# Substitutions in a minibinder against an Asp23/Gls24 family protein

A binder that settles on a largely helical protein surface must displace water from nonpolar side chains while accommodating the polar and charged groups among them. That is the problem posed by this target, an Asp23/Gls24 family envelope stress response protein from Myxococcota.

Target sequence: MSPTDKRRLQGLRALLQDVVEHGSTAVERVHRTTADRTFAVLEAIPPVAGVAKVARDVHGAVLTGVYGSIRQVNRAVGEVLTAVIEESTKPSRE

Starting minibinder, 63 residues: ESVAQVIAKLIIEAARYIGGDDDEDTEEVVEVAEKVIENGGKNPALVFLLFLYFDKFLDKKLN

This is the structural model for those sequences.
């Protein structure tokens, strides 16, 4: 692989990592905002308010896990891709 | 029963309470909620979609 191709692949890798990192954060924010509105309405309905409050708490923990896992996997994949691209320029045979 | 299935059932009850019977907007929300229940609550994207549909429903009925 040429040094120019290596730089282009590392640039693309970095761009995709940034898109996933910031994209997942933006999606998480919208997800929490819509969920909070839903739970606020459900908690205002007396027959279901108690169950809704518990569901809000459990769902909040699930969101943290889901979006945290996405970012964790993205970082791990990015580290592997960085290493693979670096290895692709090592001499093999002449 | 997962927490996502509980949420979907609560949203069905709330939508029917607010929108009433034979309401087109209520049926739209209920259909998505039923898909969440059928999926066993295992698809976080479908759960997110349900929240978006209910948010749209609320905008129509309360605003």
């Amino acid at each position: 692989m040429s040094p120019t191709d290596k730089r282009r692949l590392q640039g693309l890798r970095a761009l995709l990592q940034d898109v996933v990192e910031h994209g997942s954060t933006a999606v998480e924010r919208v997800h929490r905002t819509t969920a909070d509105r839903t739970f606020a309405v459900l908690e205002a309905i007396p027959p279901v308010a108690g169950v809704a409050k518990v569901a809000r708490d459990v769902h909040g923990a699930v969101l943290t896990g889901v979006y945290g896992s996405i970012r964790q996997v993205n970082r791990a994949v990015g580290e592997v891709l960085t290493a693979v691209i670096e290895e692709s320029t090592k001499p093999s045979r002449e | 029963e997962s927490v996502a299935q509980v949420i979907a059932k609560l949203i069905i009850e709330a939508a029917r309470y607010i929108g009433g019977d034979d309401d087109e907007d209520t049926e739209e929300v209920v259909e998505v909620a039923e898909k969440v229940i059928e999926n066993g609550g295992k698809n976080p994207a479908l759960v997110f979609l349900l929240f978006l549909y209910f948010d749209k429903f609320l905008d129509k009925k309360l605003n």

Every structure and outcome here comes from a computer model of the interface, with no laboratory measurement.

At the start, the binder's first helix presents Val3, Ile7, Leu10 and Ile11 to the target. Its third helix contributes Phe48, Phe51, Phe54 and Leu58, along with Asp55 and Asp59, which both form salt bridges to target Arg37. Each trial modifies the working design, the best so far, and is compared with it. Substitutions are carried forward only where stated.

## Trial 1: F54L/D55S

F54L/D55S is predicted to be strongly deleterious. Binder Phe54 lies against target Thr38 and Val41, while binder Asp55 pairs with target Arg37. Leucine offers less surface, serine has no charge, and the variant cannot be placed reliably on the target. Either loss could be responsible.

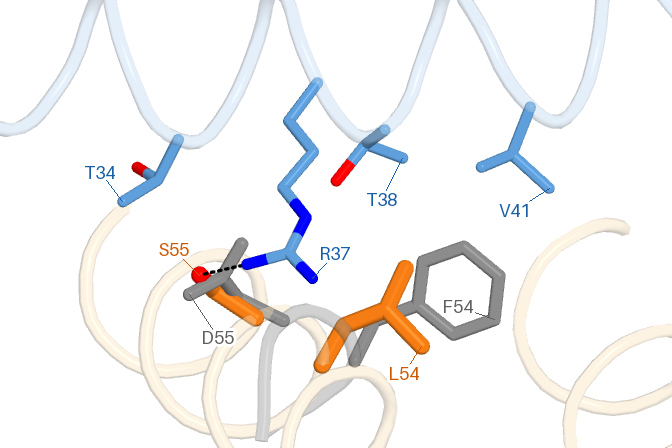
F54L/D55S near target Arg37, Thr38 and Val41, with old side chains in gray, new ones in orange and target residues in blue. Here and below, any dashes link polar atoms that lie close in one sampled model; the text counts only contacts that most of the models share.

## Trial 2: I7L/I11V

With I7L/I11V, predicted affinity decreases sharply. Binder Ile7 sits among target Phe39, Ala55 and His59, and binder Ile11 meets target Thr38. Both replacements remain nonpolar, yet no convincing complex emerges. Moving a branch or removing a carbon may be enough to spoil a close fit.

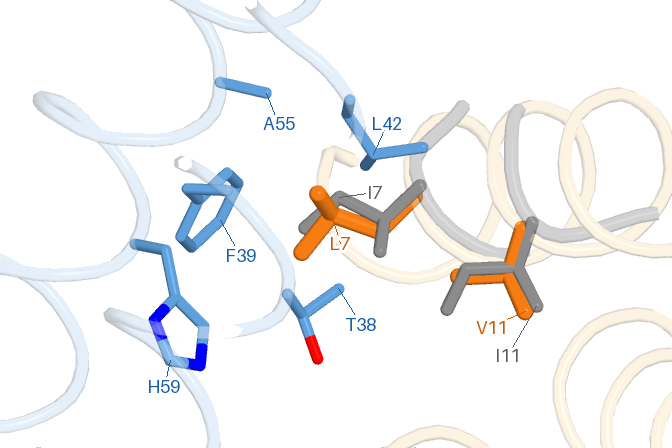
I7L/I11V beside target Thr38, Phe39, Ala55 and His59.

## Trial 3: I7K/F51M

I7K/F51M is expected to hurt greatly. Binder Ile7 and Phe51 share target Phe39 and His59, and the binder's ring also reaches target His31, Ala35 and Thr38. The variant's placement is uncertain. Burying a lysine charge is a plausible cost, although it cannot be separated from the loss of the ring.

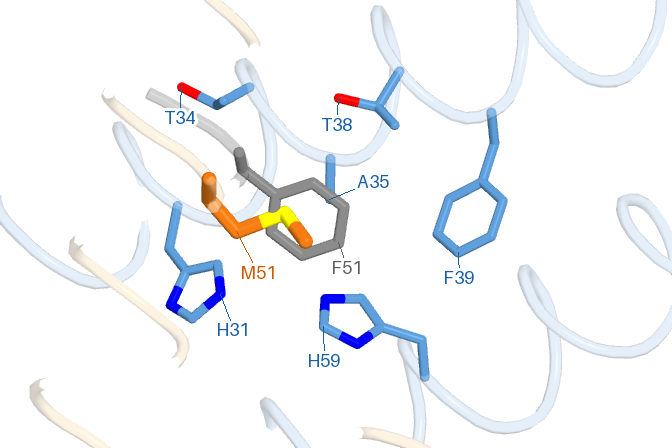
F51M among target His31, Ala35, Phe39 and His59.

## Trial 4: E13S/F48Y

Predicted affinity for E13S/F48Y decreases. Binder Glu13 grazes target Val48, whereas serine finds no lasting partner. Binder Tyr48 keeps the phenylalanine's contacts with target Val30 and His31. The added hydroxyl may be awkward to accommodate, but these small contact changes leave the result unexplained.

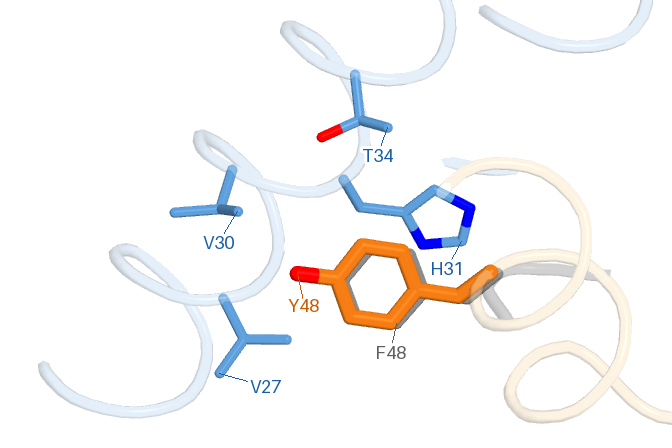
F48Y beside target Val30 and His31.

## Trial 5: L10Y/F51W

L10Y/F51W is predicted to be highly deleterious. Binder Leu10 occupies a nonpolar patch formed by target Leu42, Val48 and Ala52, and binder Phe51 is already closely surrounded. Both replacements are larger, so crowding may explain why the model finds no dependable binding arrangement.

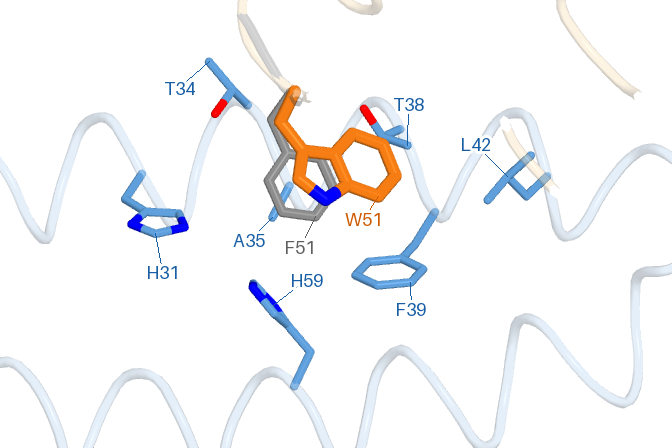
F51W laid onto the earlier design's pose, near target His31, Thr38, Phe39 and His59.

## Trial 6: E13Q/F51Y/F54E

E13Q/F51Y/F54E brings a large decrease in predicted affinity. The binder loses a peripheral charge at position 13, gains a hydroxyl at 51, and acquires a carboxylate where its Phe54 covers target Thr38 and Val41. Stripping water from these new groups could be costly, but there is no trustworthy complex to inspect.

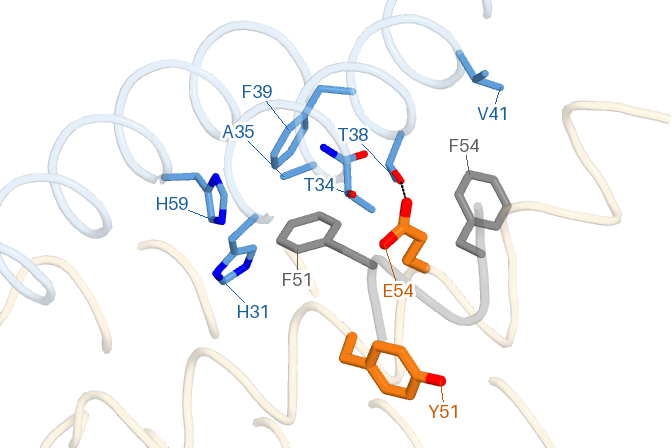
F51Y/F54E with target Thr38, Phe39, Val41 and His59.

## Trial 7: I11N/F54L/D55W

I11N/F54L/D55W is expected to hurt severely. Binder Ile11 and Phe54 both rest on target Thr38, so that contact is altered from two sides, while tryptophan cannot reproduce the salt bridge to target Arg37. The binder's position becomes unclear. As in trial 1, F54L accompanies the loss of binder Asp55, leaving their effects entangled.

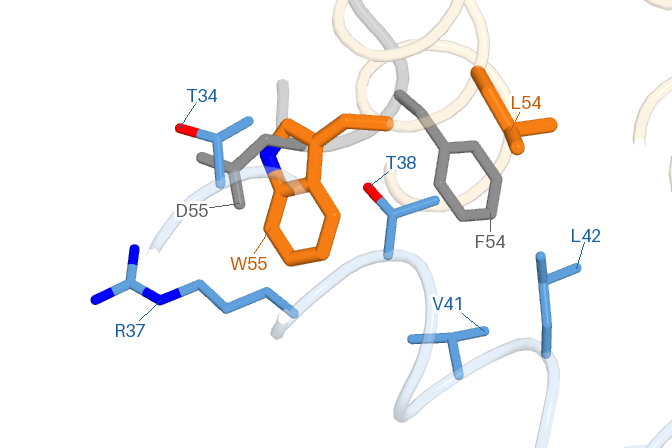
F54L/D55W near target Arg37, Thr38 and Val41.

## Trial 8: A14G/F48L

A14G/F48L is predicted to be beneficial, and both substitutions enter the working design. Binder Gly14, like the alanine before it, only brushes target Leu42 and Ile45. Binder Leu48 retains target His31 but gives up Val30.

Other contacts shift. Binder Glu13 settles against target Val48, and binder Asp55 adds a backbone hydrogen bond with target Arg37. Meanwhile binder Leu10 loses target Leu42, and binder Phe54 loses target Val41. The smaller residues may let the helices seat differently, although neither can be credited alone.

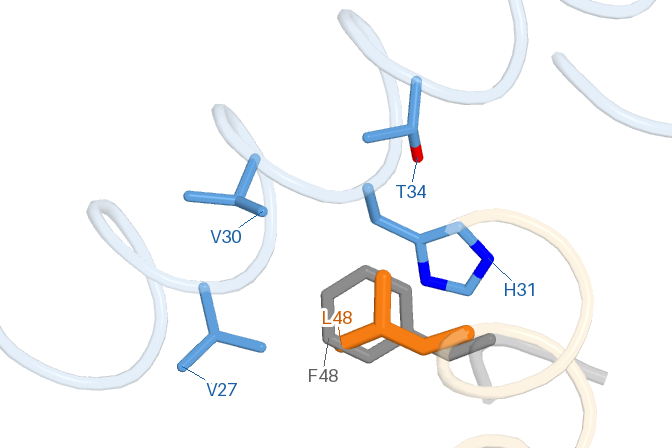
F48L beside target Val27, Val30, His31 and Thr34.

## Trial 9: Y17V/F51Q

Y17V/F51Q is predicted to be neutral, so the working design stands. Binder Val17 preserves the tyrosine's contact with target Ile45. Binder Gln51 keeps only target Ala35 from the ring's broad set of neighbors, while binder Phe54 gains target Leu42. The contacts do not readily explain this tolerance, but an aromatic ring at position 51 appears dispensable in this pairing.

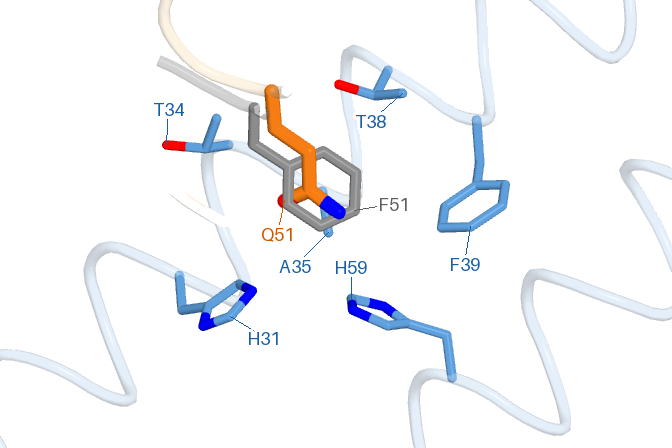
F51Q among target His31, Ala35, Phe39 and His59.

## Trial 10: V3A/L52F

V3A/L52F is expected to hurt. Binder Val3 rests on target Ala55 and Val58, whereas alanine scarcely reaches the latter. Binder Phe52 engages target Val30 and Thr34 more fully than leucine does, and binder Phe54 picks up target Leu42. One reading is that added packing on the third helix fails to repay the loss on the first.

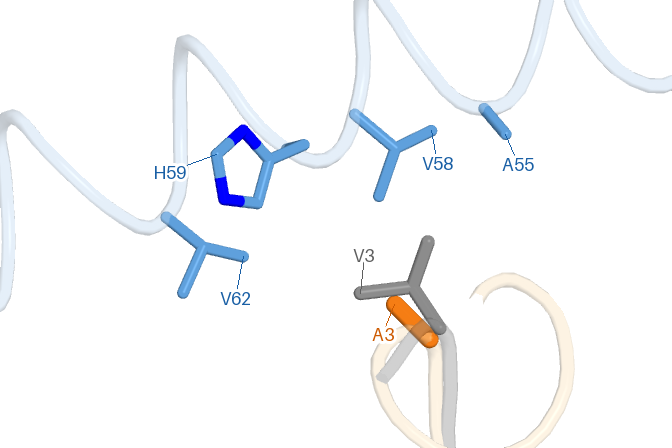
V3A facing target Ala55 and Val58.

## Trial 11: F51Y/L58K

With F51Y/L58K, predicted affinity decreases. Binder Tyr51 forms a hydrogen bond to target His59 but loses target His31 and Phe39. Binder Lys58 keeps target Val41 and leaves target Arg37.

That arginine also loses its salt bridge to binder Asp59, and its packing and backbone hydrogen bond with binder Asp55. Repulsion from the new lysine is a possible cause. Fresh contacts from binder Ile11 to target Leu42, and from binder Tyr17 to target Pro46 and Pro47, apparently do not compensate.

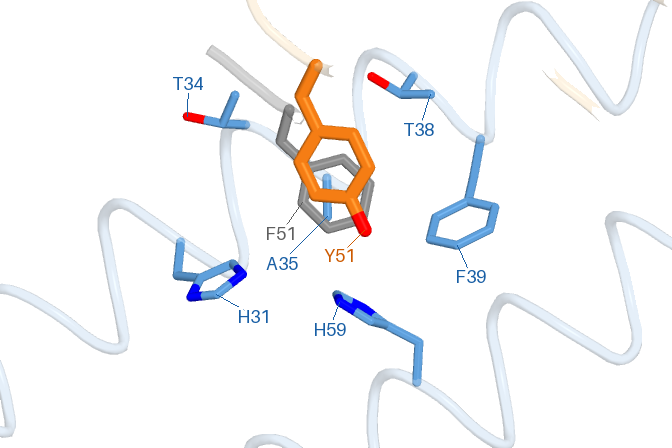
F51Y with target His31, Thr38, Phe39 and His59.

## Trial 12: L10E/F51Y

L10E/F51Y is predicted to be strongly deleterious. Binder Leu10 lies against target Val48, Val51 and Ala52, whose side chains offer a carboxylate no partner. The variant has no well-defined place on the target. Because F51Y still permits a complex in trial 11, glutamate is the likelier source of the greater damage.

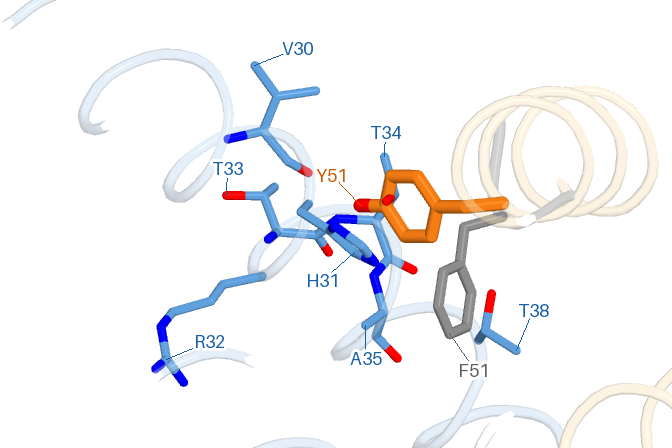
F51Y laid onto the earlier design's pose, near target His31, Thr34, Ala35 and Thr38.

## Trial 13: I11R/E13Q

For I11R/E13Q, predicted affinity decreases steeply. Binder Ile11 meets target Thr38, and binder Glu13 meets target Val48. Glutamine roughly preserves shape, whereas arginine replaces a compact hydrocarbon with a long, charged chain. The arginine is therefore the stronger suspect, though no reliable complex is available to check this.

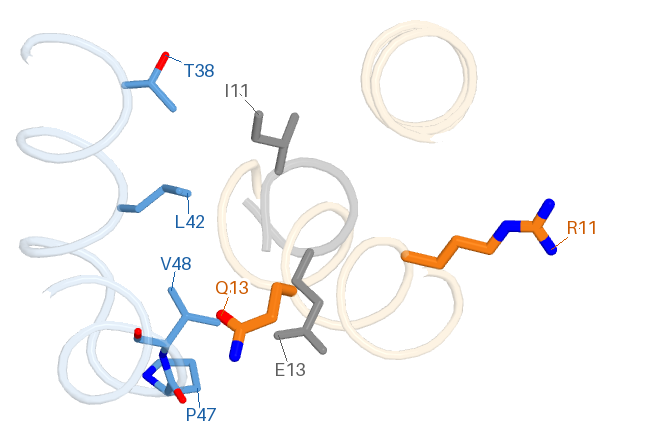
I11R/E13Q laid onto the earlier design's pose, with target Thr38, Leu42, Pro47 and Val48.

## Trial 14: L10I/G19A

L10I/G19A is expected to help, and the pair is carried forward. Binder Ile10 keeps target Val48, Val51 and Ala52 and adds target Leu42, which binder Phe54 now also reaches. Isoleucine's branching may suit this patch better. Binder position 19 makes no persistent target contact before or after, but alanine favors a helix more than glycine does and could contribute indirectly.

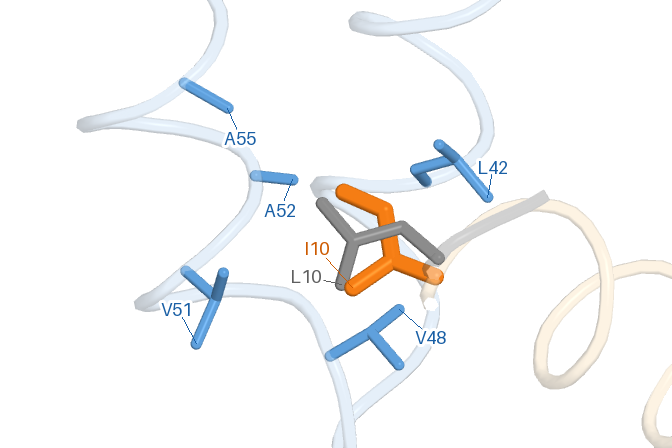
L10I against target Leu42, Val48, Val51 and Ala52.

## Trial 15: E13I/R16K

E13I/R16K leaves predicted affinity essentially unchanged and is not retained. Binder Ile13 contacts target Val48 just as glutamate does, and neither arginine nor lysine at binder position 16 steadily engages the target. Extra nonpolar character at this edge seems to offer little.

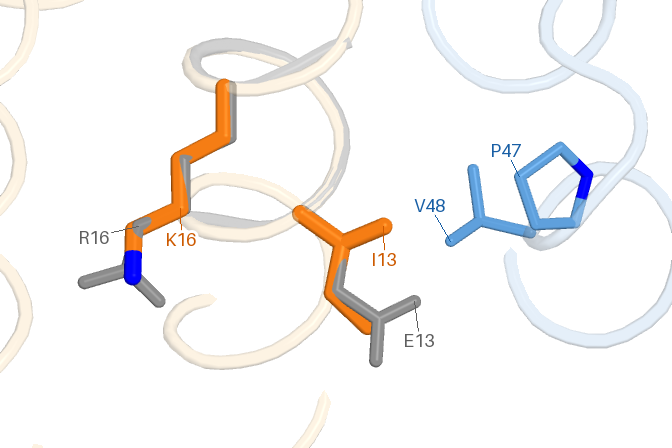
E13I/R16K near target Pro47 and Val48.

## Trial 16: V47A/F51W/L52M

V47A/F51W/L52M is expected to hurt greatly. Binder Val47 only skims target His31 and His59, as binder Leu52 does target Val30 and Thr34, while binder Phe51 is extensively engaged. As in trial 5, a variant containing Trp51 cannot be positioned with confidence, which suggests that its double ring is too large.

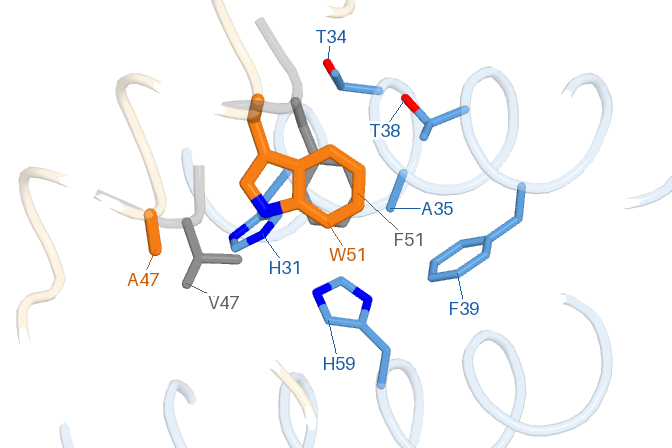
V47A/F51W beside target His31, Thr38, Phe39 and His59.

## Trial 17: L48A/D55A

L48A/D55A is predicted to be deleterious. Binder Ala48 still touches target His31. Binder Ala55 rests on target Thr34, as binder Leu52 now does, but forfeits the aspartate's salt bridge, hydrogen bond and packing with target Arg37. Binder Leu58 also loses that arginine, making its release a plausible explanation.

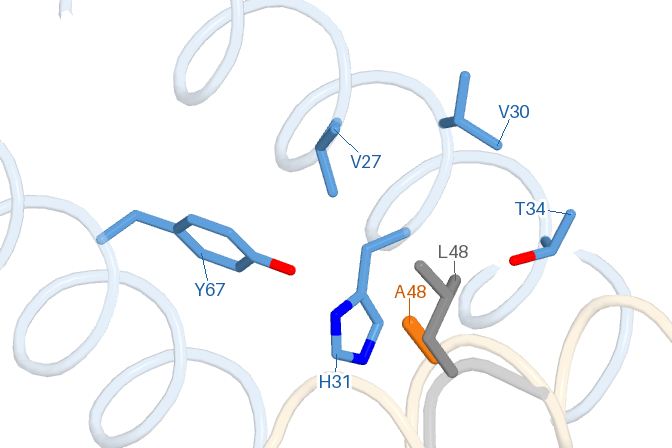
L48A near target Val27, Val30 and His31.

## Trial 18: Y17I/F54T/L58I

With Y17I/F54T/L58I, predicted affinity increases, and all three join the working design. Binder Ile17 preserves contact with target loop residues Ile45 and Pro47, and binder Ile58 with target Arg37 and Val41. Binder Thr54 keeps target Thr38 but loses target Leu42, and binder Asp55 loses its backbone hydrogen bond.

The contacts alone do not account for the gain. They do indicate that binder positions 17 and 54 can reach the target without large rings.

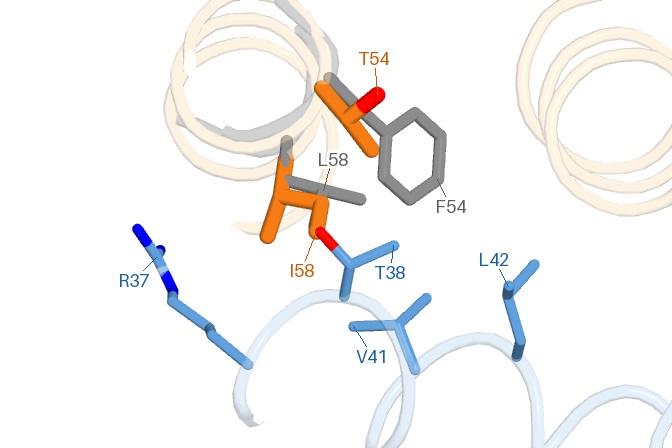
F54T/L58I beside target Arg37, Thr38, Val41 and Leu42.

## Trial 19: I7L/D59S

I7L/D59S is expected to hurt. Binder Leu7 retains target Phe39 and His59 and adds target Ala55, while binder Ser59 replaces the salt bridge to target Arg37 with a hydrogen bond. The lost charge pairing may be the cost, although I7L also appears in the unfavorable trial 2.

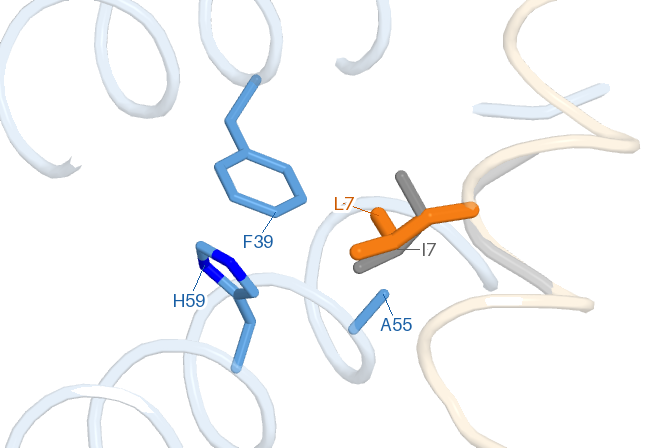
I7L among target Phe39, Ala55 and His59.

## The resulting design

The best design is that of trial 18, which carries L10I/A14G/Y17I/G19A/F48L/F54T/L58I and is predicted to be far better than the start.

Final sequence: ESVAQVIAKIIIEGARIIAGDDDEDTEEVVEVAEKVIENGGKNPALVLLLFLYTDKFIDKKLN

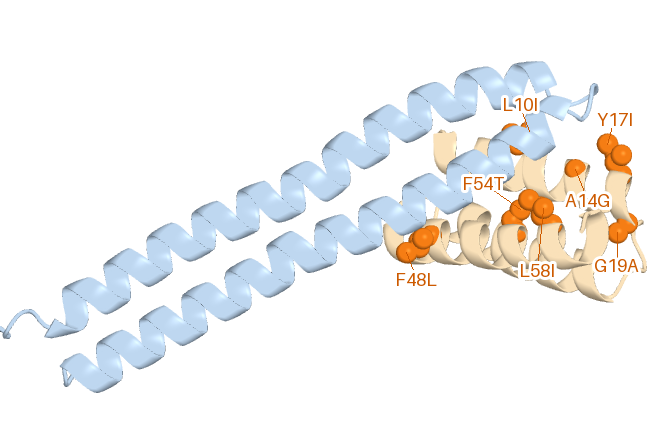
The final complex, with the target in pale blue, the binder in pale orange and side chains that differ from the start as orange spheres.

## What this target wants from a binder

Along the binder's first helix, the predictions favor branched, nonpolar side chains. Val3 covers target Ala55 and Val58, Ile7 meets target Phe39 and His59, Ile10 fills the patch around target Leu42 and Val48, Ile11 rests on target Thr38, and Ile17 lies against the target loop.

On the binder's third helix, they favor a medium-sized Leu48 beside target His31, a compact Thr54 on target Thr38, and a nonpolar Ile58 by target Val41. Binder Phe51 makes the broadest contact, although glutamine is tolerated in one pairing. Binder Asp55 and Asp59 supply negative charge for target Arg37.

The predictions disfavor variants with charge at binder positions 7, 10 or 11, larger rings at 10 or 51, shortened side chains at 3 or 11, lysine at 58, or loss of either aspartate at 55 or 59. Since every trial combines substitutions, each of these preferences remains an inference from the combinations modelled.